User: The target is thymidylate kinase from Photobacterium, possibly just one domain of it.
Target sequence: MVLSECRQLMSQHSFVEARLVHDFLSAGWSIHFIDYEGNDVPLTDTYGIPCSFDSLKQAEDQVNQVGECPVRIDSLFRFAER
Starting antibody Fv, with heavy (HC) and light (LC) chains each numbered sequentially: VH: EVQLVESGGGLVQPGGSLRLSCAASGFTFSSYAMSWVRQAPGKGLEWVSVIDDSGSTYYADSVKGRFTISRHNSKNTLYLQMNSLRAEDTAVYYCAREVIQAPVWGQGTTVTVSS VL: DIVMTQSPSFLSASVGDRVTITCRASQGVSEGLAWYQQKPGKAPKLLIYAIDYLASGVPSRFSGSGSGTEFTLTISSLQPEDFATYYCQQHHSNNWPTFGQGTKLEIK

Computed backbone of the complex, before any changes:
């Protein structure tokens, strides 16, 4: 879901939290909004690809541009073969 | 409100088996990655195993092939099956909920592997 | 695997002192650097995440800094409740999470 759509849903109080997810393989951050039904709504570009941020600060700033929402910072655990 | 309670520790001989349990409450268990972390007596912390919210599992080299992490989401319970136990597996085992800014840890359960 | 080496392993200090604990990684670590406090018989408690973010409910006398391979935990004015063992921990991408060996901080 693109930024403008996320802003619209946020203004309607549709999200219960924003998850900041660190992908250990890419070392980037992505943003996943969670609605009342528990649906995962990723922030994407216009091609539907999840946006990636180089730092936690950049990802937090992006959530603030969408609107006020509780934030959860998660890791996506992907490791080299163990 | 958020609680993790480990159980199933005890004294076992080398080569034996134990199953640890972690009862979770106060949160949506299925939405979180969960882990086991251990601490040998007088030693530091060692990350043992992780299971993510999709059910993918990961292990430290020291336990791979001997330990199996699992979860039962409808029972809010995390498990660690420990087989072929060795003296160096002697430790307090903690269950943890993986959230970077606010991890939650249980109180720990003690495993002693001794003749 | 990334080896985390803390220094000192043992530190004796007085209430009111400024204390610095160092953690060195065997290779570069991005933002996945945390500090934990552990008291005897208790589970570890998160103090600092992402190098320098203060965890909720942690006193502002705790701070983190560093980059690359070298990181520090600072206690600006030591309090009686700060006597504990401190661990650094890394979650660098594509690496198994590892802890430092710990730094035991005791009252002088």

Expert: All structures and statements about binding here come from computation, not from experiment.

User: What happens in the first trial, HC Y32->T with LC Y53->F?

Expert: HC Y32 rests against target R72, while LC Y53 touches target L56 and hydrogen-bonds to E60. Computed binding goes down sharply, and no reliable pose emerges. Losing a ring at one site or a hydroxyl at the other could be responsible.

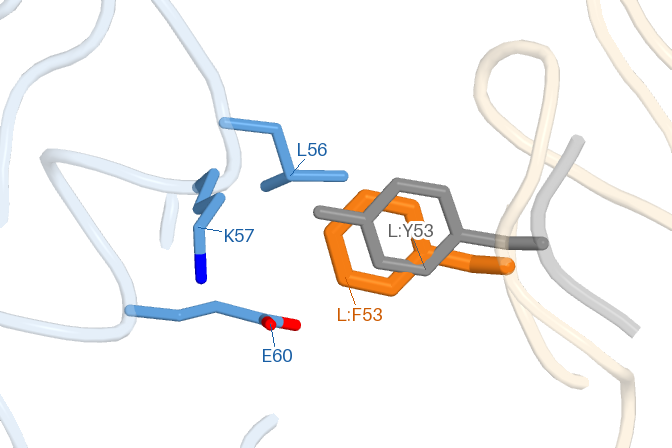
LC Y53->F near target L56, K57 and E60, with the old side chain gray, the new one orange and target residues blue. The close-ups each come from a single predicted structure, whose polar contacts are dashed; the text goes by what most predictions agree on, which may be fewer bonds.

User: What about HC E98->N alone?

Expert: HC E98 lies against target F77. The substitution is predicted to be deleterious, and the binder's placement becomes uncertain. Glutamate's length or charge may matter, though that contact does not reveal which.

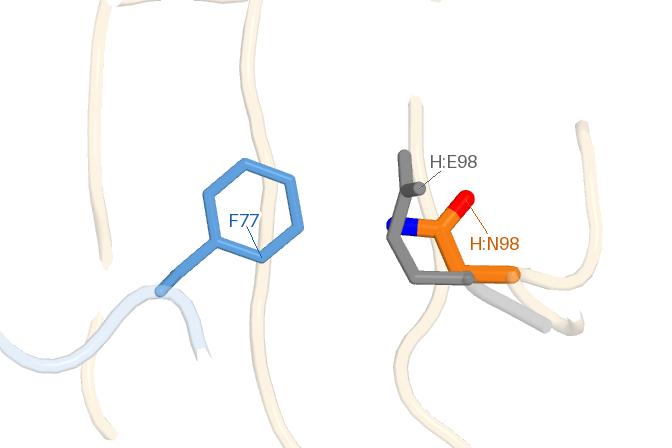
HC E98->N beside target F77.

User: And HC Q101->N?

Expert: HC Q101 hydrogen-bonds to the backbone of target V71 and I73 and leans on I73. The variant is a better predicted binder and becomes the incumbent. Asparagine keeps the same contacts, so they do not explain the gain. Perhaps the shorter amide reaches that strand with less flexibility to give up.

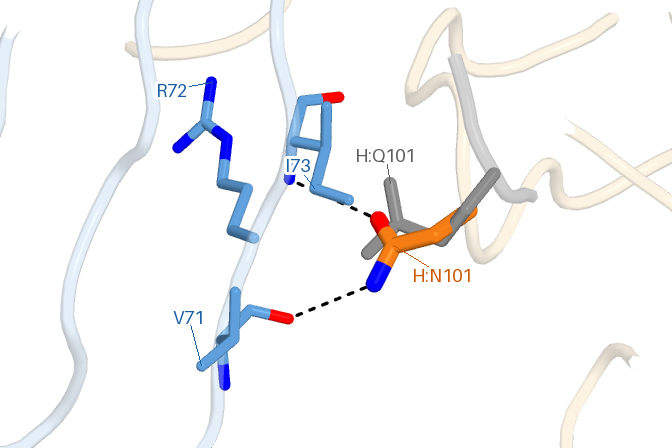
HC Q101->N beside target V71, R72 and I73.

User: How does HC N101->R with LC H91->Q fare?

Expert: HC N101 makes those backbone bonds, and LC H91 contacts target F77. The pair is far inferior by the score, with no dependable pose. Arginine may be too long for the strand site, or glutamine may miss the ring contact histidine offers.

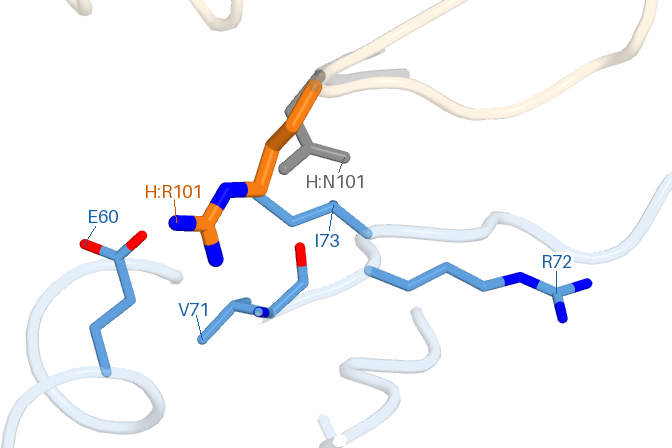
HC N101->R, overlaid on the earlier pose, near target E60, V71, R72 and I73.

User: What comes of HC D52->S, HC Y58->L and LC H92->I?

Expert: HC D52 only grazes target F77. HC Y58 hydrogen-bonds to the F77 backbone and sits against F77 and F79, while LC H92 has no consistent partner. Computed binding goes up greatly, making this the incumbent.

The pose shifts. HC L58 retains both phenylalanines, HC S52 meets F79, and LC I92 brushes target L76. HC V50 and HC S56 also reach F79, and HC I100 gains L76. Smaller, uncharged side chains probably let this hydrophobic target loop settle closer, but no single substitution can take the credit.

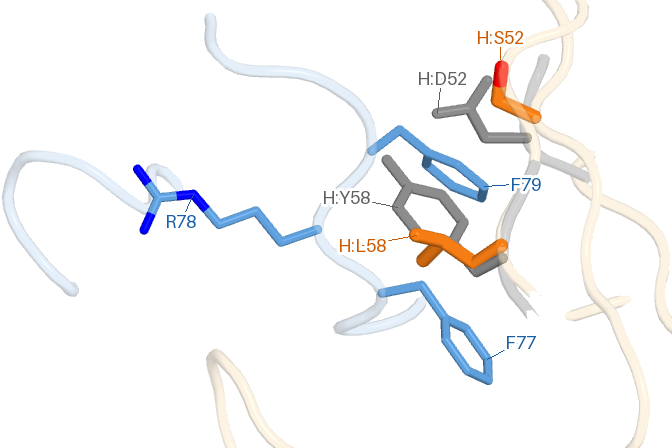
HC Y58->L and HC D52->S near target F77, R78 and F79, with the old binder overlaid on the new pose.

User: What about HC V99->D, LC Y53->Q and LC H91->L?

Expert: In the incumbent, HC V99 touches target R72, LC Y53 lies along target K57 and E60, and LC H91 meets target L76 and F77. The set is predicted to be strongly deleterious and yields no trustworthy pose. Aspartate near arginine and leucine near hydrophobic residues sound compatible, but general chemistry does not guarantee a fit.

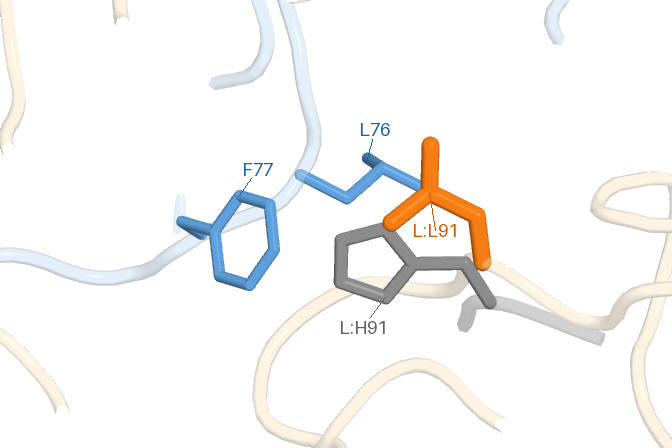
LC H91->L, overlaid on the earlier pose, beside target L76 and F77.

User: And HC L58->K, LC Y53->H and LC N94->G?

Expert: HC L58 contacts target F77 and F79, LC Y53 contacts K57 and E60, and LC N94 hydrogen-bonds to R78. This is a much poorer predicted binder.

In a shifted pose, HC K58 keeps only F79, LC H53 bonds to E60, and LC G94 has no lasting contact. HC Y32 gains a hydrogen bond to target R72, but HC I100 loses D74 and L76, and LC Y49 loses its bond to E60. A weaker grip on the target loop is a plausible cause.

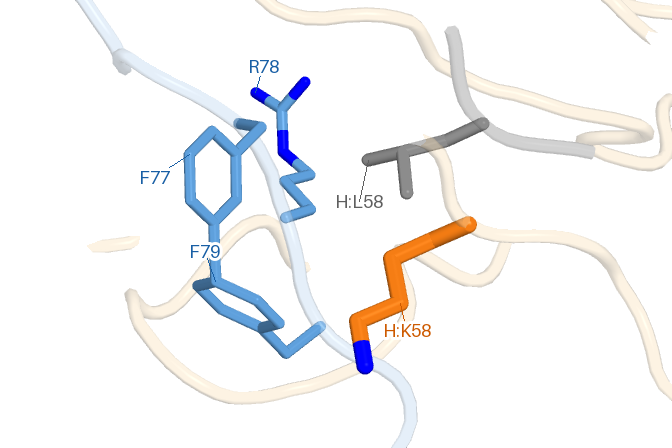
HC L58->K near target F77, R78 and F79.

User: How does HC Y32->F do with LC Y53->D?

Expert: These tyrosines touch target R72 and the K57/E60 pair, respectively. Computed binding falls steeply, and the pose is unresolved. Aspartate might be repelled by target E60, although the missing HC hydroxyl could also contribute.

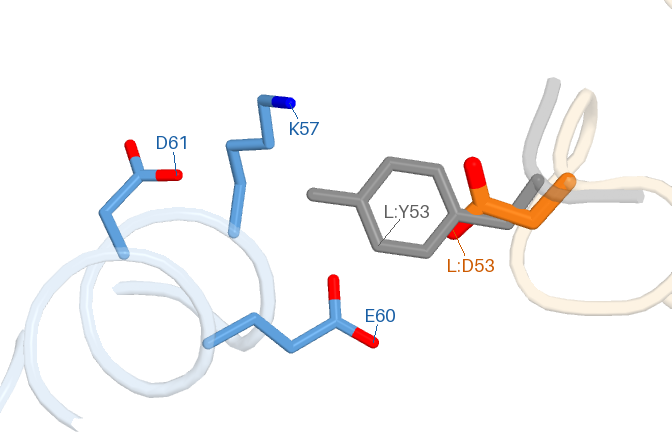
LC Y53->D near target K57, E60 and D61.

User: What about HC A33->D with LC Y53->M?

Expert: HC A33 makes marginal contact with target S75, and LC Y53 still lies along K57 and E60. The pair is predicted to be beneficial and is carried forward as the incumbent.

HC D33 hydrogen-bonds to target S75, touches F79 and forms a salt bridge with R82, while LC M53 only skims E60. HC S52, HC S54 and HC S56 all gain hydrogen bonds to target E81. This polar network around the target's tail likely explains the gain, though neither substitution is tested alone.

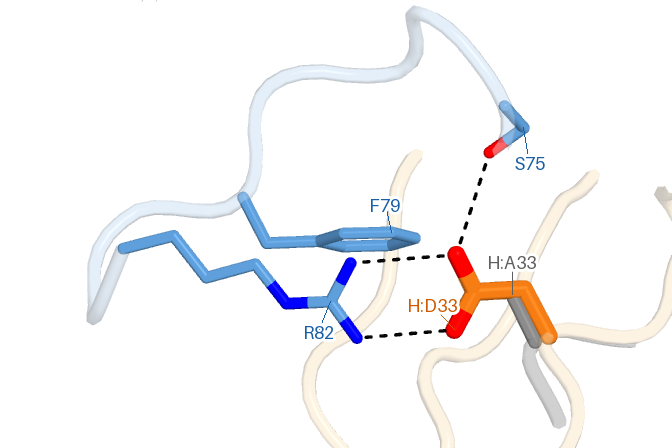
HC A33->D near target S75, F79 and R82.

User: What happens with HC I51->F and LC S93->Y?

Expert: HC I51 lightly touches target F79, and LC S93 sits against target H22 and hydrogen-bonds to it. The variant is inferior by the score. HC F51 finds no stable partner, and LC Y93 contacts H22 and F24 without the bond. HC D33 loses F79 and its R82 salt bridge, and HC V50 loses F79, suggesting that added bulk unsettles the target's tail.

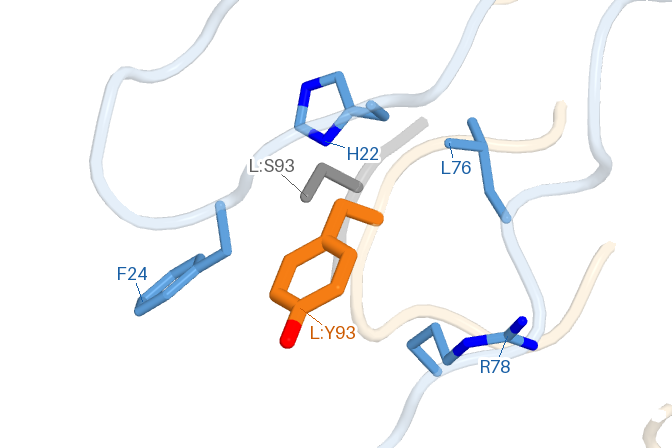
LC S93->Y near target H22, F24, L76 and R78.

User: And HC E98->D, HC N101->S and LC S93->T?

Expert: The original residues engage target F77, the V71 and I73 backbone, and H22, respectively. Computed binding drops heavily, leaving no credible pose. The substitutions look mild, but the shorter HC side chains may fall short of their partners. That would fit the earlier HC E98->N result.

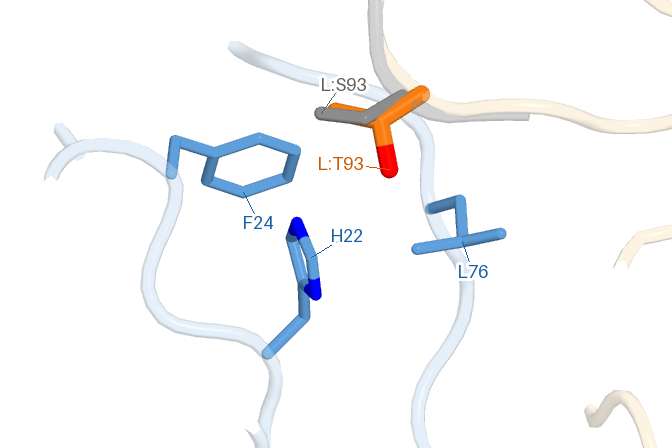
LC S93->T, overlaid on the earlier pose, near target H22, F24 and L76.

User: What does HC S52->N do alone?

Expert: HC S52 touches target F79 and hydrogen-bonds to E81. The substitution gives a poorer predicted binder. Asparagine keeps F79 but not the bond. HC S54 also loses E81, and HC D33 loses F79 and its R82 salt bridge, while LC S93 picks up target F24. A small hydroxyl side chain seems to suit this tight network best.

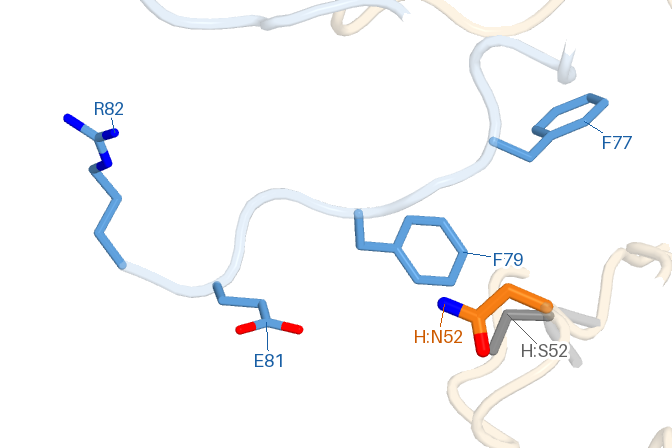
HC S52->N near target F77, F79, E81 and R82.

User: And HC V50->Y?

Expert: HC V50 contacts both target F77 and F79. The substitution is predicted to be highly deleterious. Tyrosine keeps only F77, and HC D33 and HC S52 lose F79 too. HC D33 trades its R82 salt bridge for one with target R78, which HC D53 also engages. The ring probably takes up room that F79 needs.

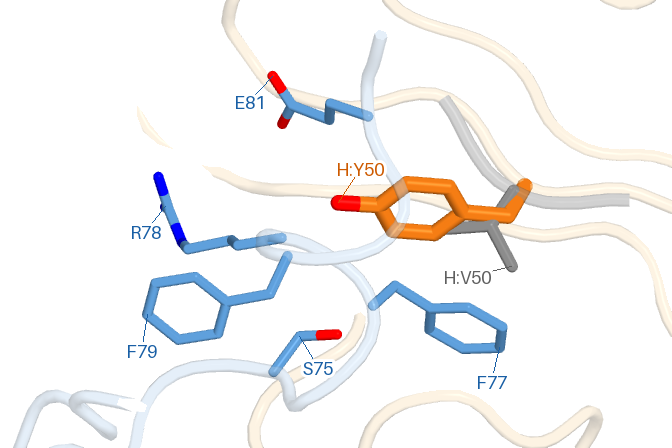
HC V50->Y near target S75, F77, R78, F79 and E81.

User: What about HC Y32->D, HC V50->F and LC E31->W?

Expert: HC Y32 touches target R72, and HC V50 the two phenylalanines. LC E31 hydrogen-bonds to target W29 and the L56 backbone while contacting S55 and L56. The result is far inferior by the score.

The pose moves. HC D32 and HC D53 form salt bridges with target R72 and R78, respectively, LC W31 meets W29 and I73, and LC M53 reaches K57. However, HC F50 holds only F77, and HC D33 loses S75, F79 and R82. This resembles the crowding inferred for HC V50->Y, though the lost LC E31 bonds may matter too.

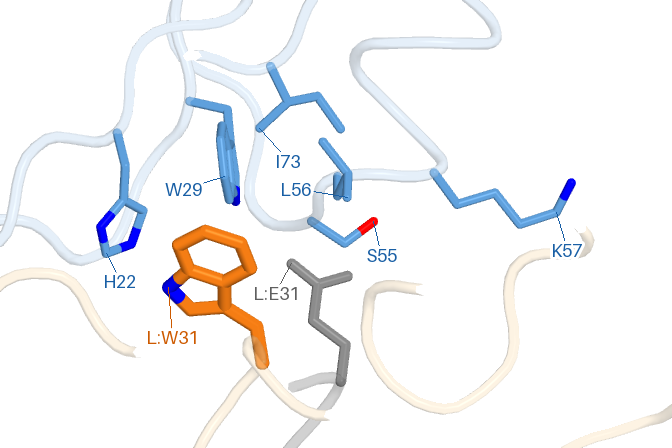
LC E31->W near target H22, W29, S55, L56, K57 and I73.

User: How do HC T57->V, HC V99->W and LC S93->T fare?

Expert: HC T57 grazes target F79, HC V99 rests on R72, and LC S93 bonds to H22. Computed binding goes down a long way, with no convincing placement. Tryptophan's bulk is one suspect, but the contacts cannot settle the cause.

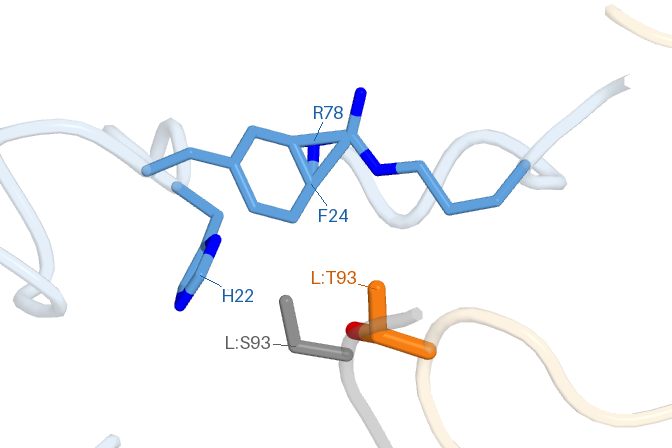
LC S93->T near target H22, F24 and R78.

User: And HC L58->Q with LC Y49->G?

Expert: HC L58 lies against target F77 and F79. LC Y49, a framework residue, hydrogen-bonds to target E60 and touches E60 and I73. The pair makes a far poorer predicted binder whose pose is uncertain. Glutamine is more polar than leucine and glycine removes a whole side chain, so both patches may suffer.

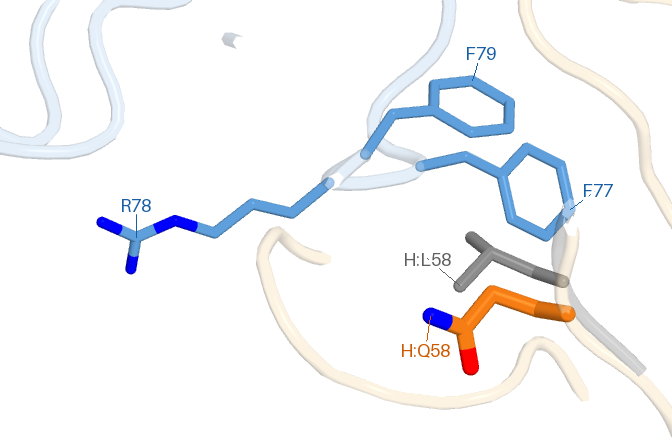
HC L58->Q, overlaid on the earlier pose, near target F77, R78 and F79.

User: What about HC N101->Y, LC Y49->F and LC N94->Y?

Expert: The original residues hydrogen-bond to the target's V71 and I73 backbone, E60 and R78, respectively. The combination is predicted to be severely deleterious, and no pose is well supported. Each substitution removes or repositions a bonding group, which may be too much to lose at once.

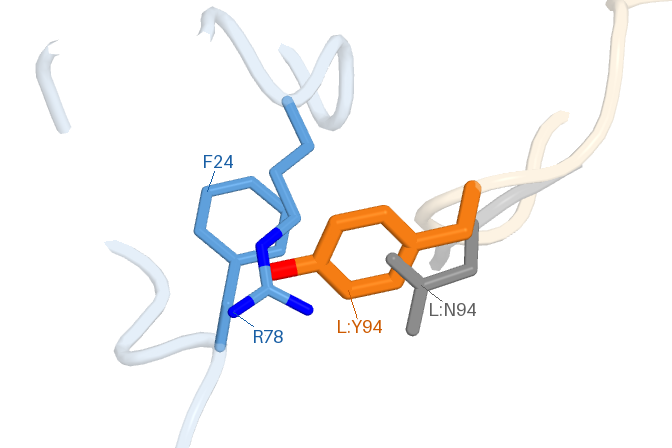
LC N94->Y, overlaid on the earlier pose, beside target F24 and R78.

User: And HC I51->T, HC L58->F and HC N101->T?

Expert: HC I51 brushes target F79, HC L58 contacts F77 and F79, and HC N101 bonds to the V71 and I73 backbone. The variant is much inferior by the score and cannot be placed reliably. Threonine may be unable to replace the amide's bonds, or phenylalanine may crowd the loop.

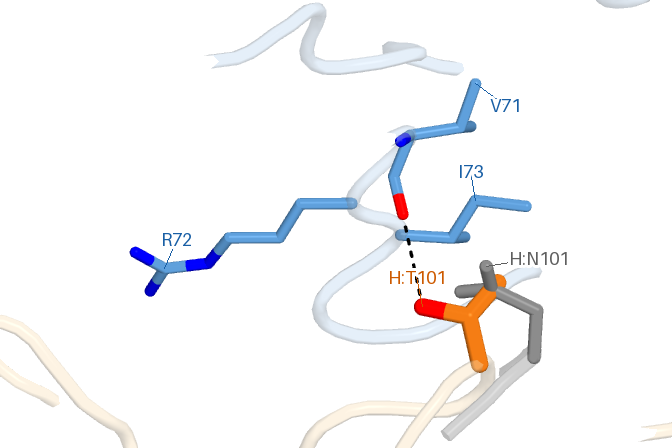
HC N101->T beside target V71, R72 and I73.

User: Which design comes out best overall?

Expert: It is the incumbent carrying HC A33->D, HC D52->S, HC Y58->L, HC Q101->N, LC Y53->M and LC H92->I. It is a far better predicted binder than the start, with a confidently modelled interface.
Final sequence: VH: EVQLVESGGGLVQPGGSLRLSCAASGFTFSSYDMSWVRQAPGKGLEWVSVISDSGSTLYADSVKGRFTISRHNSKNTLYLQMNSLRAEDTAVYYCAREVINAPVWGQGTTVTVSS VL: DIVMTQSPSFLSASVGDRVTITCRASQGVSEGLAWYQQKPGKAPKLLIYAIDMLASGVPSRFSGSGSGTEFTLTISSLQPEDFATYYCQQHISNNWPTFGQGTKLEIK

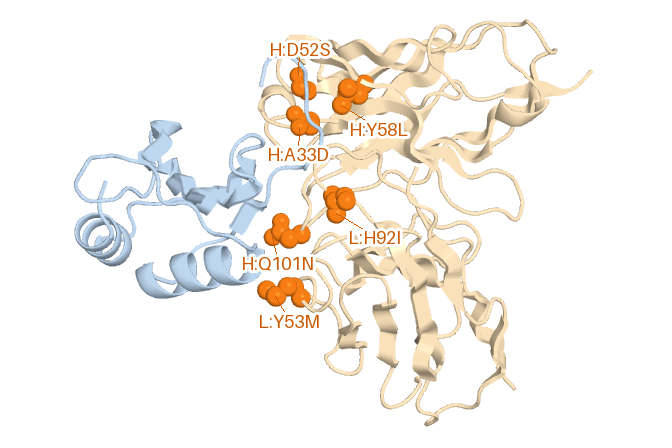
The final complex, with the target pale blue, the binder pale orange and side chains that differ from the start as orange spheres.

User: What does this target want from a binder?

Expert: The predictions favor compact hydrophobic side chains, HC V50 and HC L58, around target F77 and F79. HC W47, HC E98, LC H91, LC W96 and LC P97 complete the surroundings of F77. For the target's tail, they favor an acid at HC 33 facing S75 and R82, with serines at HC 52, 54 and 56 bonding to E81.

Along the target's V71 to I73 strand, they favor a short amide at HC 101, beside the backbone bond and hydrophobic contacts of HC I100. The best design also keeps hydrogen bonds from LC E31, LC Y49, LC S93 and LC N94 to target W29, E60, H22 and R78, respectively, though none is tested alone.

The clearest things to avoid are a ring at HC 50, a larger side chain at HC 52 and asparagine at HC 98. Polar replacements for HC L58 and non-amide residues at HC 101 also accompany lower computed binding, but only in combinations, so those cautions are less certain.